# Reading a nanobody interface, change by change

The starting design is a 118-residue nanobody that sits against strands and loops of the UPF0102 protein DCY97_11810 from Bacteroidota. All structures and binding effects described here are computed rather than measured.

Target: MSEHNETGKIGEEVAREFLIKKGYRILDVNWRYNFKEIDIVAQQNNTMVFVEVKTRATLAFELPQEAVTLKKMRHLVYAADAYLTQKHLDLNSRFDIVTVLAAEPFRVLEHLEDAFRPNELL

Starting design: EVQLVESGGGLVQAGGSLRLSCAASGFTFSNSLLGWYRQAPGKQRVVVASIDADGGYEYPDSVKGRFTISRDNAKNTVYLQMNSLKPEDTAVYYCAKGYDYRLRASHWGQGTQVTVSS

Predicted structure:
């Protein structure tokens, strides 16, 4: 329980630092609305980027049981809409997935830009 | 459309070297987890090298020190340099890309045969 949560926290920190090095501006982390959470809220130029961070125990290239689920994707879209509304932002938005290897040293495996779109989750 | 095309396989004497290439298209190459798998006859595919978006790489003990993965983001190409080849390295070698959430699929090349003779 606590080790699993610690691994997730380390993965989010690693993903944040990776995005900063790529020139993203980090606006919020672990932002919550109505029991839904956005791991990282970032901005790239004039695009809001809502990021789900997934830590993985292995380097498997197939869909692992650790993959981001459709339910999680829908929750992210819901929370992102609330974020834009509360912050009075009228910007294009994008949903990314960053995967992190959960083994020392933790490192980003891939950054899936525009990994899903709201209309693909209906 | 994701495409991965391997080349550079062939027949080589034990102790020799080969360099495999994988030309990639249809995705953001520089952000991707890329790797090489091999499949010997009657066996499951196993990973022999991976390279991630952060520039990190991994090898199993069976090939460590002999195989080197690299990527050229300008050419959208991932390479596998195989040195000190052994007969047990004989297999079909596949280039692979990490899971694609929009296509809900993993992607593999067609494979290239590597045969190492005694």
């Amino acid at each position: 329980m606590s080790e699993h949560n610690e691994t997730g926290k380390i993965g989010e920190e690693v993903a944040r630092e990776f995005l900063i090095k790529k020139g993203y501006r980090i606006l919020d982390v672990n932002w919550r609305y109505n029991f839904k959470e956005i791991d990282i809220v970032a901005q790239q130029n004039n695009t809001m980027v809502f990021v789900e961070v997934k830590t993985r125990a292995t380097l498997a290239f197939e869909l692992p049981q650790e993959a981001v689920t459709l339910k999680k994707m829908r929750h992210l879209v819901y929370a992102a809409d609330a974020y834009l509304t509360q912050k009075h932002l009228d910007l294009n938005s994008r949903f990314d997935i960053v995967t992190v290897l959960a083994a020392e040293p933790f490192r980003v495996l891939e950054h899936l830009e525009d990994a899903f779109r709201p209309n693909e989750l209906l | 459309e994701v495409q991965l095309v391997e080349s550079g396989g062939g027949l080589v004497q034990a102790g020799g070297s080969l360099r495999l290439s994988c030309a990639a298209s249809g995705f953001t190459f520089s952000n991707s987890l890329l790797g090489w798998y091999r499949q010997a006859p009657g066996k499951q595919r196993v990973v022999v090298a991976s390279i991630d978006a952060d520039g990190g790489y991994e090898y199993p003990d069976s090939v460590k020190g002999r195989f080197t993965i690299s990527r050229d983001n300008a050419k959208n190409t991932v390479y596998l340099q195989m040195n000190s080849l052994k007969p047990e390295d004989t297999a079909v070698y596949y280039c692979a890309k990490g899971y694609d959430y929009r296509l809900r699929a993993s992607h593999w090349g067609q494979g290239t045969q590597v045969t190492v003779s005694s």

Numbering runs sequentially along each chain, not by an antibody scheme. The binder's CDR1 and CDR2 loops follow the target from Arg107 to Glu113, forming backbone hydrogen bonds to its strand at Leu109 and His111. Binder Leu33, Tyr37, Ser50 and Ala96 gather around Phe61 in a target loop. In CDR3, Tyr101 lies on the target's Ala67, Val68, Met73, Ile97 and Leu112, while Arg102 pairs with target Asp114 and Glu120.

Each candidate is built on, and compared with, the best design so far, called the baseline.

## N31L

Is binding to the target enhanced by N31L? No, it is predicted to be greatly diminished. Asn31 in CDR1 hydrogen-bonds to target Lys22 and Glu113 and rests against His111. Leucine's side chain cannot make such bonds, which may be why this candidate finds no reliable placement.

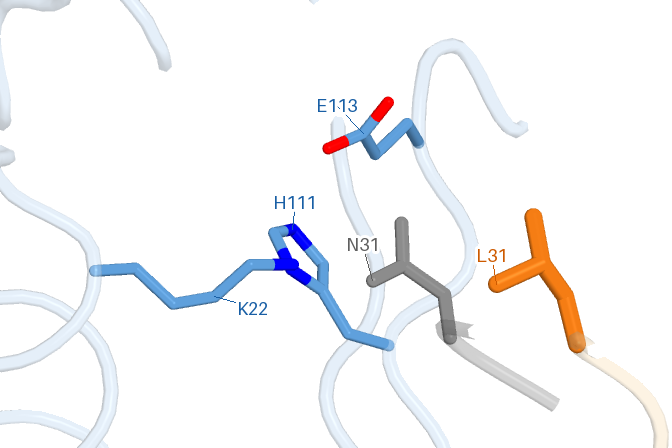
N31L beside target Lys22, His111 and Glu113, with the old side chain gray, the new one orange and target residues blue. Only one of the repeated predictions is pictured each time, with dashes for its possible hydrogen bonds; some don't hold up in repeat predictions, and the text doesn't count them.

## L33M + D52W + D54V

Does L33M + D52W + D54V strengthen binding? No, modelled binding gets much weaker. In the baseline, binder Leu33 touches target Phe61, Leu109 and Glu110. In CDR2, Asp52 forms a salt bridge with target Arg107, and Asp54 lies against target Phe18 and Val108. Trading that bridge for a bulky tryptophan could be costly, but the candidate's position is uncertain and no single change can be blamed.

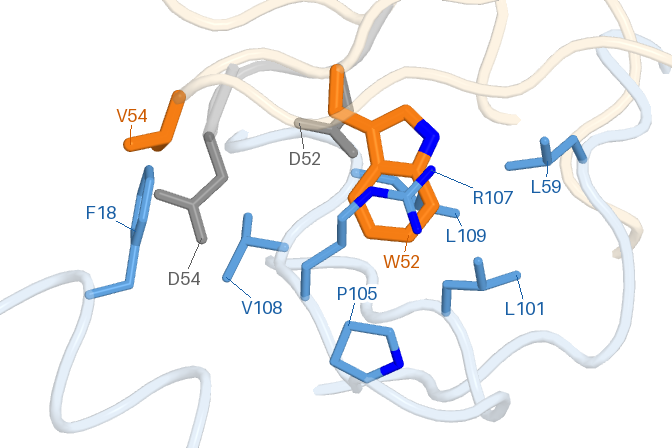
D52W and D54V laid onto the earlier design's pose, near target Phe18, Arg107, Val108 and Leu109.

## N31D

Relative to the baseline, is N31D a tighter or a looser binder? Looser, by prediction, and without a dependable pose. Aspartate keeps the shape of binder Asn31 but loses its hydrogen-bond donor and would put negative charge near target Glu113. Together with the leucine result, this suggests that the site prefers a neutral, polar amide.

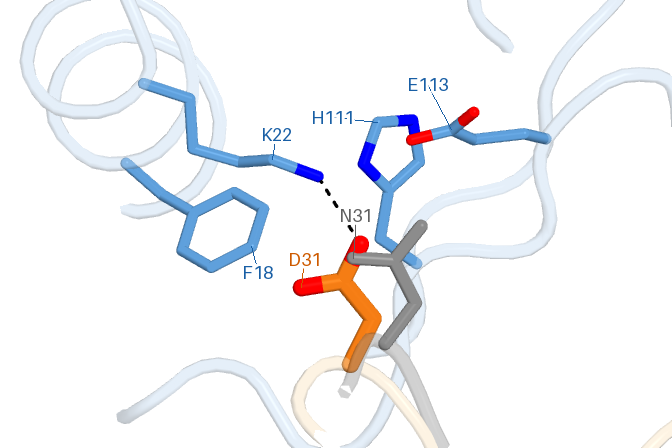
N31D with target Phe18, Lys22, His111 and Glu113.

## E58Y

Is E58Y harmful or helpful? Harmful, according to the computation. Glu58 in CDR2 leans on target Leu59 and pairs with target Arg107. Tyrosine offers packing surface but no charge, a plausible reason for the loss, although its own contacts cannot be placed with confidence.

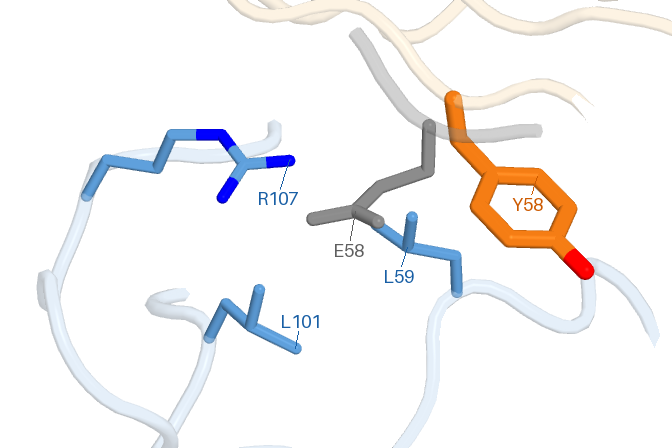
E58Y with target Leu59, Leu101 and Arg107.

## K97L

How should K97L rank against the baseline? Far below it in predicted binding. Lys97 in CDR3 only grazes target Phe61, and the leucine candidate has no settled pose. The contacts do not explain so large a drop.

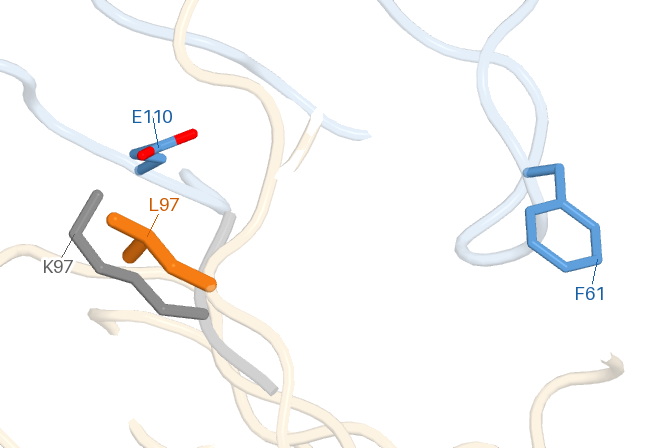
K97L with target Phe61 and Glu110.

## S50K + D52Y + G56N

What verdict would you give S50K + D52Y + G56N? Strongly unfavourable; expected binding falls steeply, and the docking becomes unreliable. In the baseline's CDR2, Ser50 meets target Phe61, Asp52 pairs with target Arg107, and Gly56 just brushes that arginine. Removing an acid and adding a lysine may suit this basic neighbour poorly, though the effects cannot be separated.

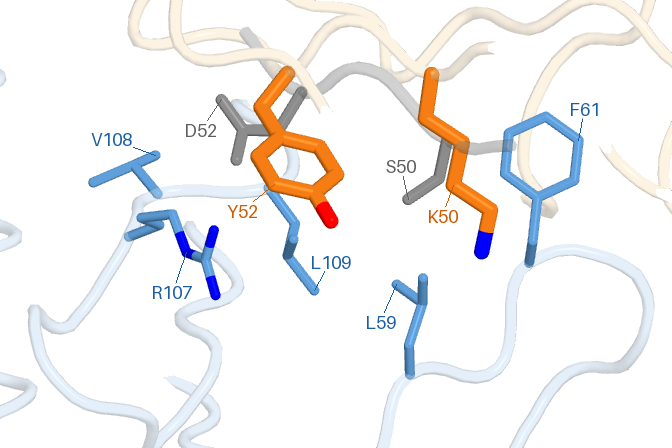
D52Y and S50K near target Leu59, Phe61, Arg107 and Leu109.

## E58G

Is binding enhanced by E58G? No, it is computed to be sharply diminished, with no trustworthy placement. Glycine removes both the charge that binder Glu58 offers target Arg107 and the carbons that cover target Leu59. Tyrosine's smaller penalty suggests that side-chain bulk matters here too.

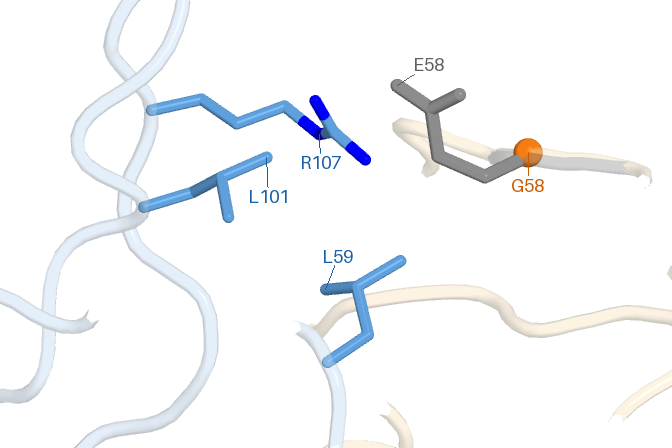
E58G laid onto the earlier design's pose, with target Leu59, Leu101 and Arg107.

## S32E + G35Y + D54S

Does S32E + G35Y + D54S strengthen binding? Yes, predicted binding is stronger, and this candidate becomes the baseline.

In CDR1, Gly35 scarcely reaches target Phe61, whereas Tyr35 hydrogen-bonds to target Arg56. In CDR2, Ser54 exchanges the aspartate's packing against target Phe18 and Val108 for contact with Arg107 and hydrogen bonds to the Val108 backbone. Binder Glu32, replacing a serine with little contact, brings a like charge near target Glu110. Binder Leu33 shifts from target Phe61 to Leu59, and binder Ser50 and Ala96 also lose Phe61. The new hydrogen bonds may outweigh these costs, but this comparison isolates no single change.

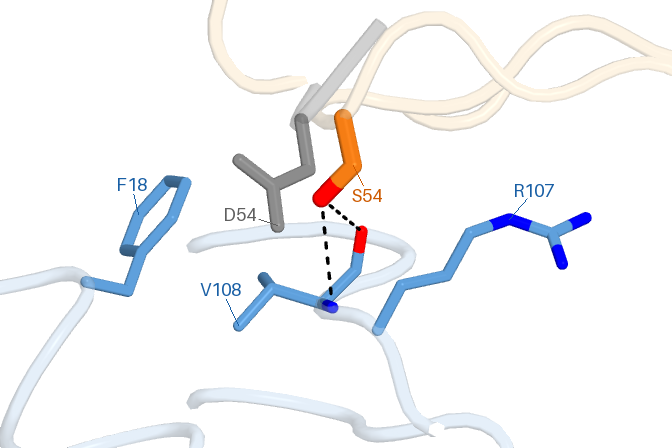
D54S with target Phe18, Arg107 and Val108.

## S106Y

Is S106Y a tighter or a looser binder than the baseline? Tighter, as modelled, so the change is carried forward. Ser106 in CDR3 has no lasting target contact in the baseline. Tyrosine reaches target Phe61 and hydrogen-bonds to the backbone of Glu62. A ring with a polar tip seems to suit this loop, even though binder Ser54 loses its backbone-to-backbone bond with target Val108.

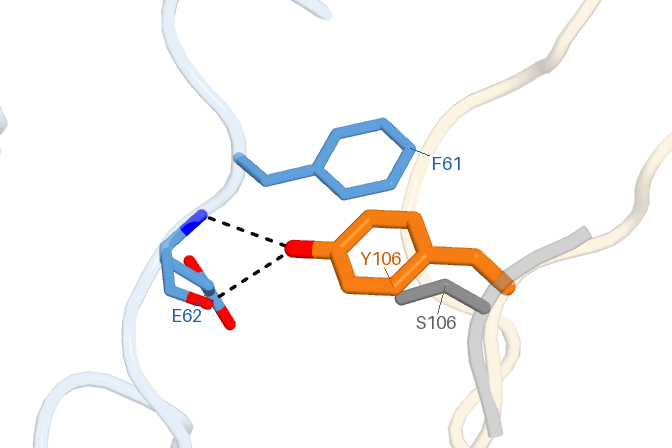
S106Y with target Phe61 and Glu62.

## A96W

Is A96W harmful or helpful? Harmful, the prediction suggests. In the current baseline, Ala96 at the base of CDR3 again sits against target Phe61. Tryptophan loses that contact and only skims target Glu62. New contacts elsewhere, including binder Tyr99 with target Ala67, do not compensate. The large ring probably fits poorly where a methyl group is enough.

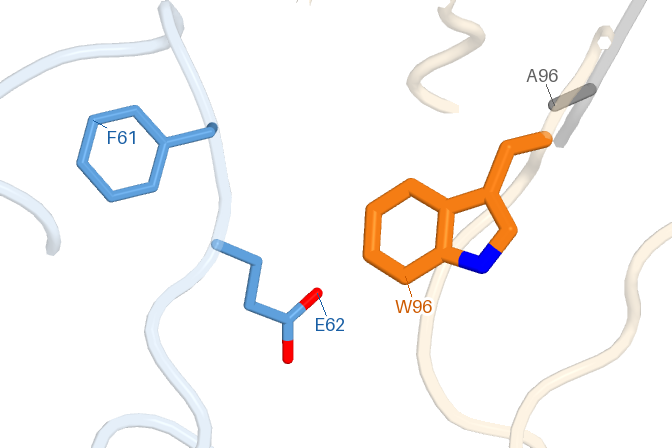
A96W with target Phe61 and Glu62.

## G56M

Where should G56M rank against the baseline? Below it in computed binding. Gly56 in CDR2 hardly meets target Leu59 and Arg107. Methionine does lie against Arg107, but binder Ser54 loses its own contact there. The change may merely displace a useful neighbour, or the loop may need glycine's flexibility.

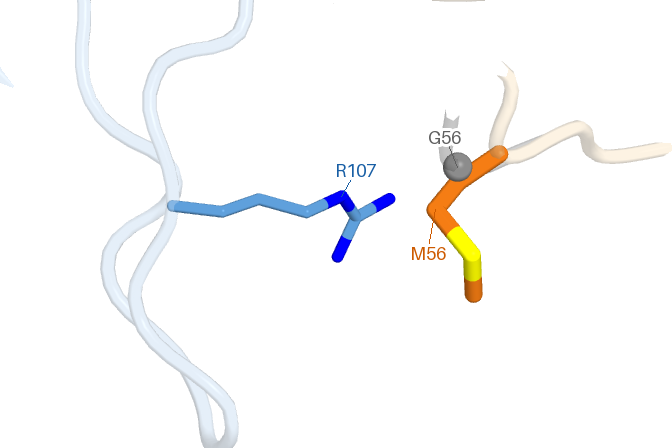
G56M with target Arg107.

## E32S

What is the verdict on E32S? Favourable; predicted binding goes up, making this the new baseline. Restoring the binder's serine leaves only faint contact with target Leu109 and Glu110, but removes the negative charge beside Glu110. Relief of repulsion is the likely benefit, despite a lost hydrogen bond from binder Asn31 to the target's His111 backbone. The earlier combined gain therefore probably comes from G35Y, D54S or both.

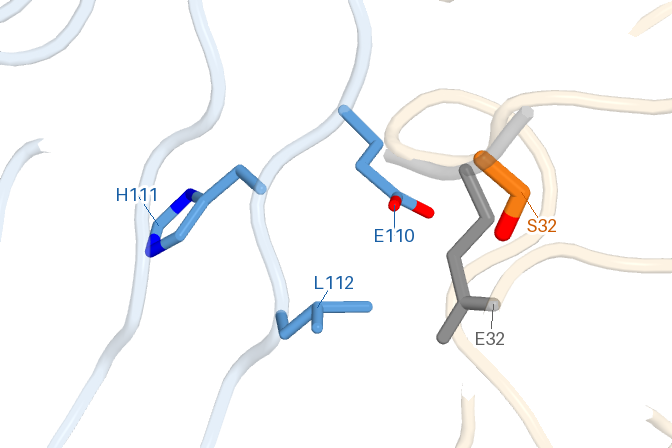
E32S with target Glu110, His111 and Leu112.

## S54E

Is binding enhanced by S54E? No, it is expected to be diminished. Like binder Ser54, glutamate hydrogen-bonds to the backbone of target Val108, but its packing moves from Arg107 to Val108. The starting aspartate also rests on Val108, so a small neutral residue may fit this spot better than an acid, despite the nearby arginine.

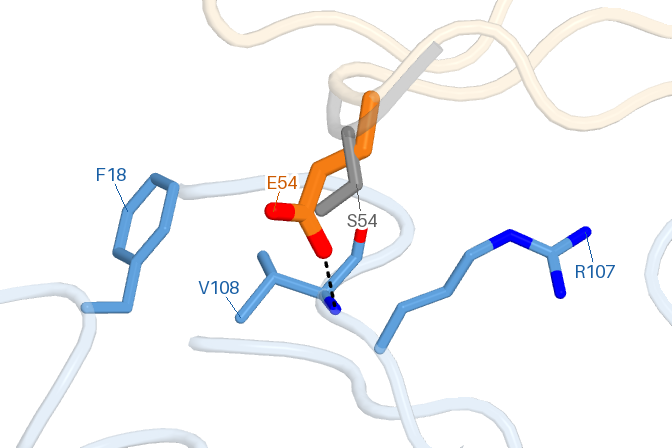
S54E with target Phe18, Arg107 and Val108.

## A53L

Does A53L strengthen binding? No, modelled binding stays about the same, and Ala53 is kept. Leucine preserves this CDR2 position's backbone bond to target Leu109 and adds packing against Phe18, Val108, Leu109 and Glu110. However, binder Thr28 and Asn31 lose their hydrogen bonds to target Glu113, and binder Ser54 leaves target Arg107. Gains and losses appear to cancel.

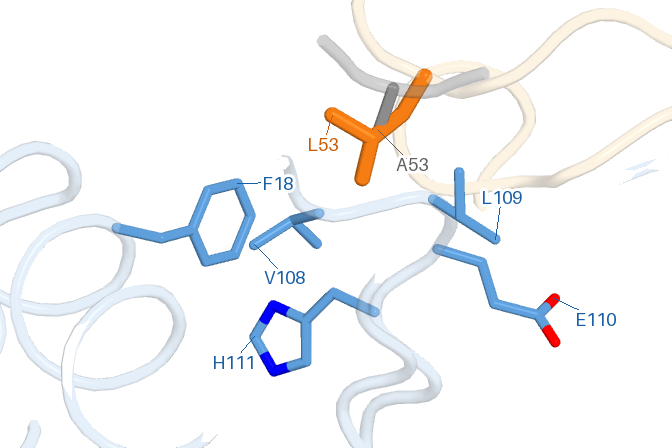
A53L with target Phe18 and Val108 through His111.

## I51Q

Is I51Q a tighter or a looser binder? Neither; its predicted affinity roughly matches the baseline, which stays in place. Ile51 in CDR2 only brushes target Leu59, and glutamine makes no consistent contact, so this side chain seems to contribute little to the interface.

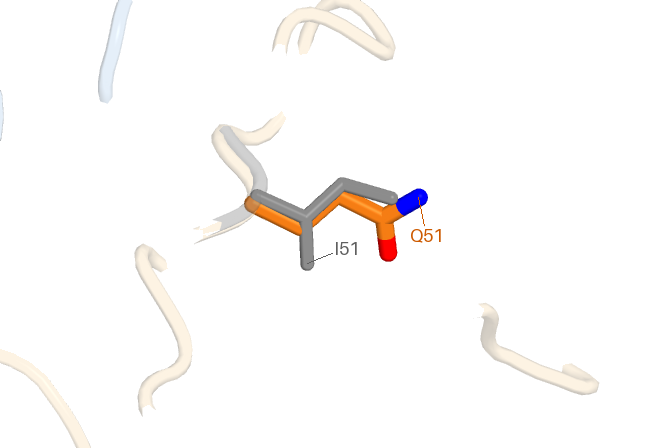
I51Q, with no target residue close enough to be drawn.

## N31S + Y35I + Y101T

Is N31S + Y35I + Y101T harmful or helpful? Very harmful, by prediction. Binder Ser31 keeps the contacts with target Lys22 and His111 but loses Glu113. Binder Tyr35, which in this baseline covers target Leu59, Ala60 and Phe61 and bonds to the Leu59 backbone, gives way to an isoleucine with no stable contact.

Of the hydrophobic target patch under binder Tyr101, threonine retains only Ile97. It also trades hydrogen bonds to target Glu62 and the Val68 backbone for bonding to the Ala115 backbone. Each replacement seems too short for the original job, though their shares of the loss are unknown.

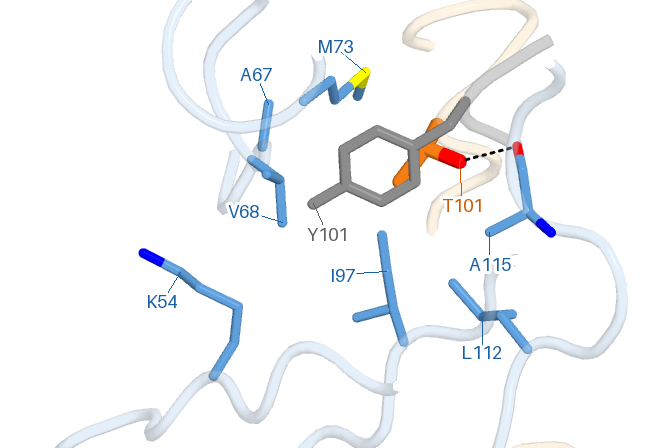
Y101T with target Ala67, Val68, Met73, Ile97, Leu112 and Ala115.

## D52K

How should D52K rank against the baseline? Far below it in expected binding, with no credible pose. Binder Asp52 contacts target Leu59 and Leu109 while forming its salt bridge with Arg107. Lysine would turn that attraction into repulsion. This single change supports the idea that losing Asp52 also hurts the combinations containing tryptophan or tyrosine there.

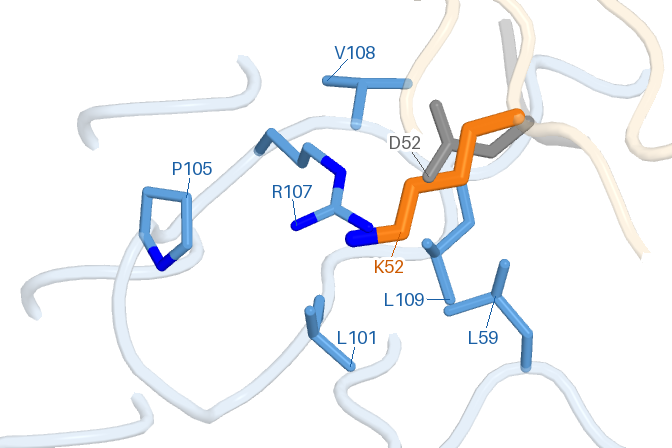
D52K laid onto the earlier design's pose, near target Leu59, Arg107 and Leu109.

## G35Y + D54S + S106Y

The best design overall carries G35Y + D54S + S106Y. Its predicted binding is far better than that of the start, and its interface is modelled with confidence.

Final design: EVQLVESGGGLVQAGGSLRLSCAASGFTFSNSLLYWYRQAPGKQRVVVASIDASGGYEYPDSVKGRFTISRDNAKNTVYLQMNSLKPEDTAVYYCAKGYDYRLRAYHWGQGTQVTVSS

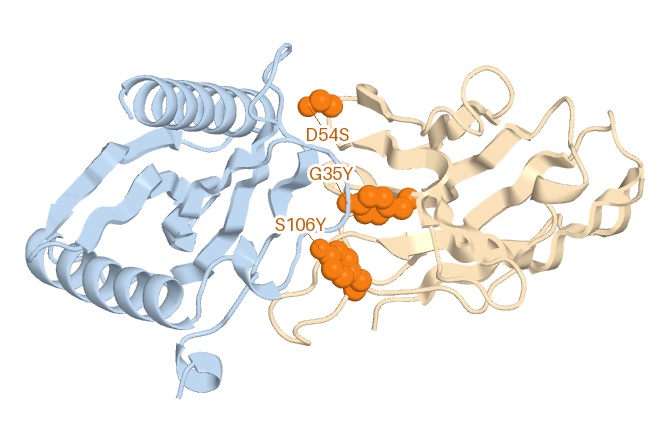
The whole final complex, with the target pale blue, the binder pale orange and side chains that differ from the start as orange spheres.

## What this target wants from a binder

The predictions favour tyrosines at binder positions 35 and 106, where they cover target Phe61 and hydrogen-bond to the surrounding loop's backbone. The best design also keeps Tyr101 on the target's hydrophobic patch and Arg102 against target Asp114 and Glu120. Of these binder positions, only 106 is tested alone.

Along the target's strand, the predictions favour asparagine at binder position 31, aspartate at 52 facing target Arg107, and small, neutral serines at 32 and 54. Binder Glu58 is worth keeping, though in the final design it rests on target Leu59 without its original salt bridge. So is binder Lys97, for reasons the contacts leave unclear. Binder positions 51 and 53 tolerate the changes tried without gaining from them.

The computed results argue against negative charge beside target Glu110 or Glu113, positive charge facing target Arg107, and large side chains at binder positions 56 and 96. Added bulk appears most useful where it reaches the target without displacing valuable contacts.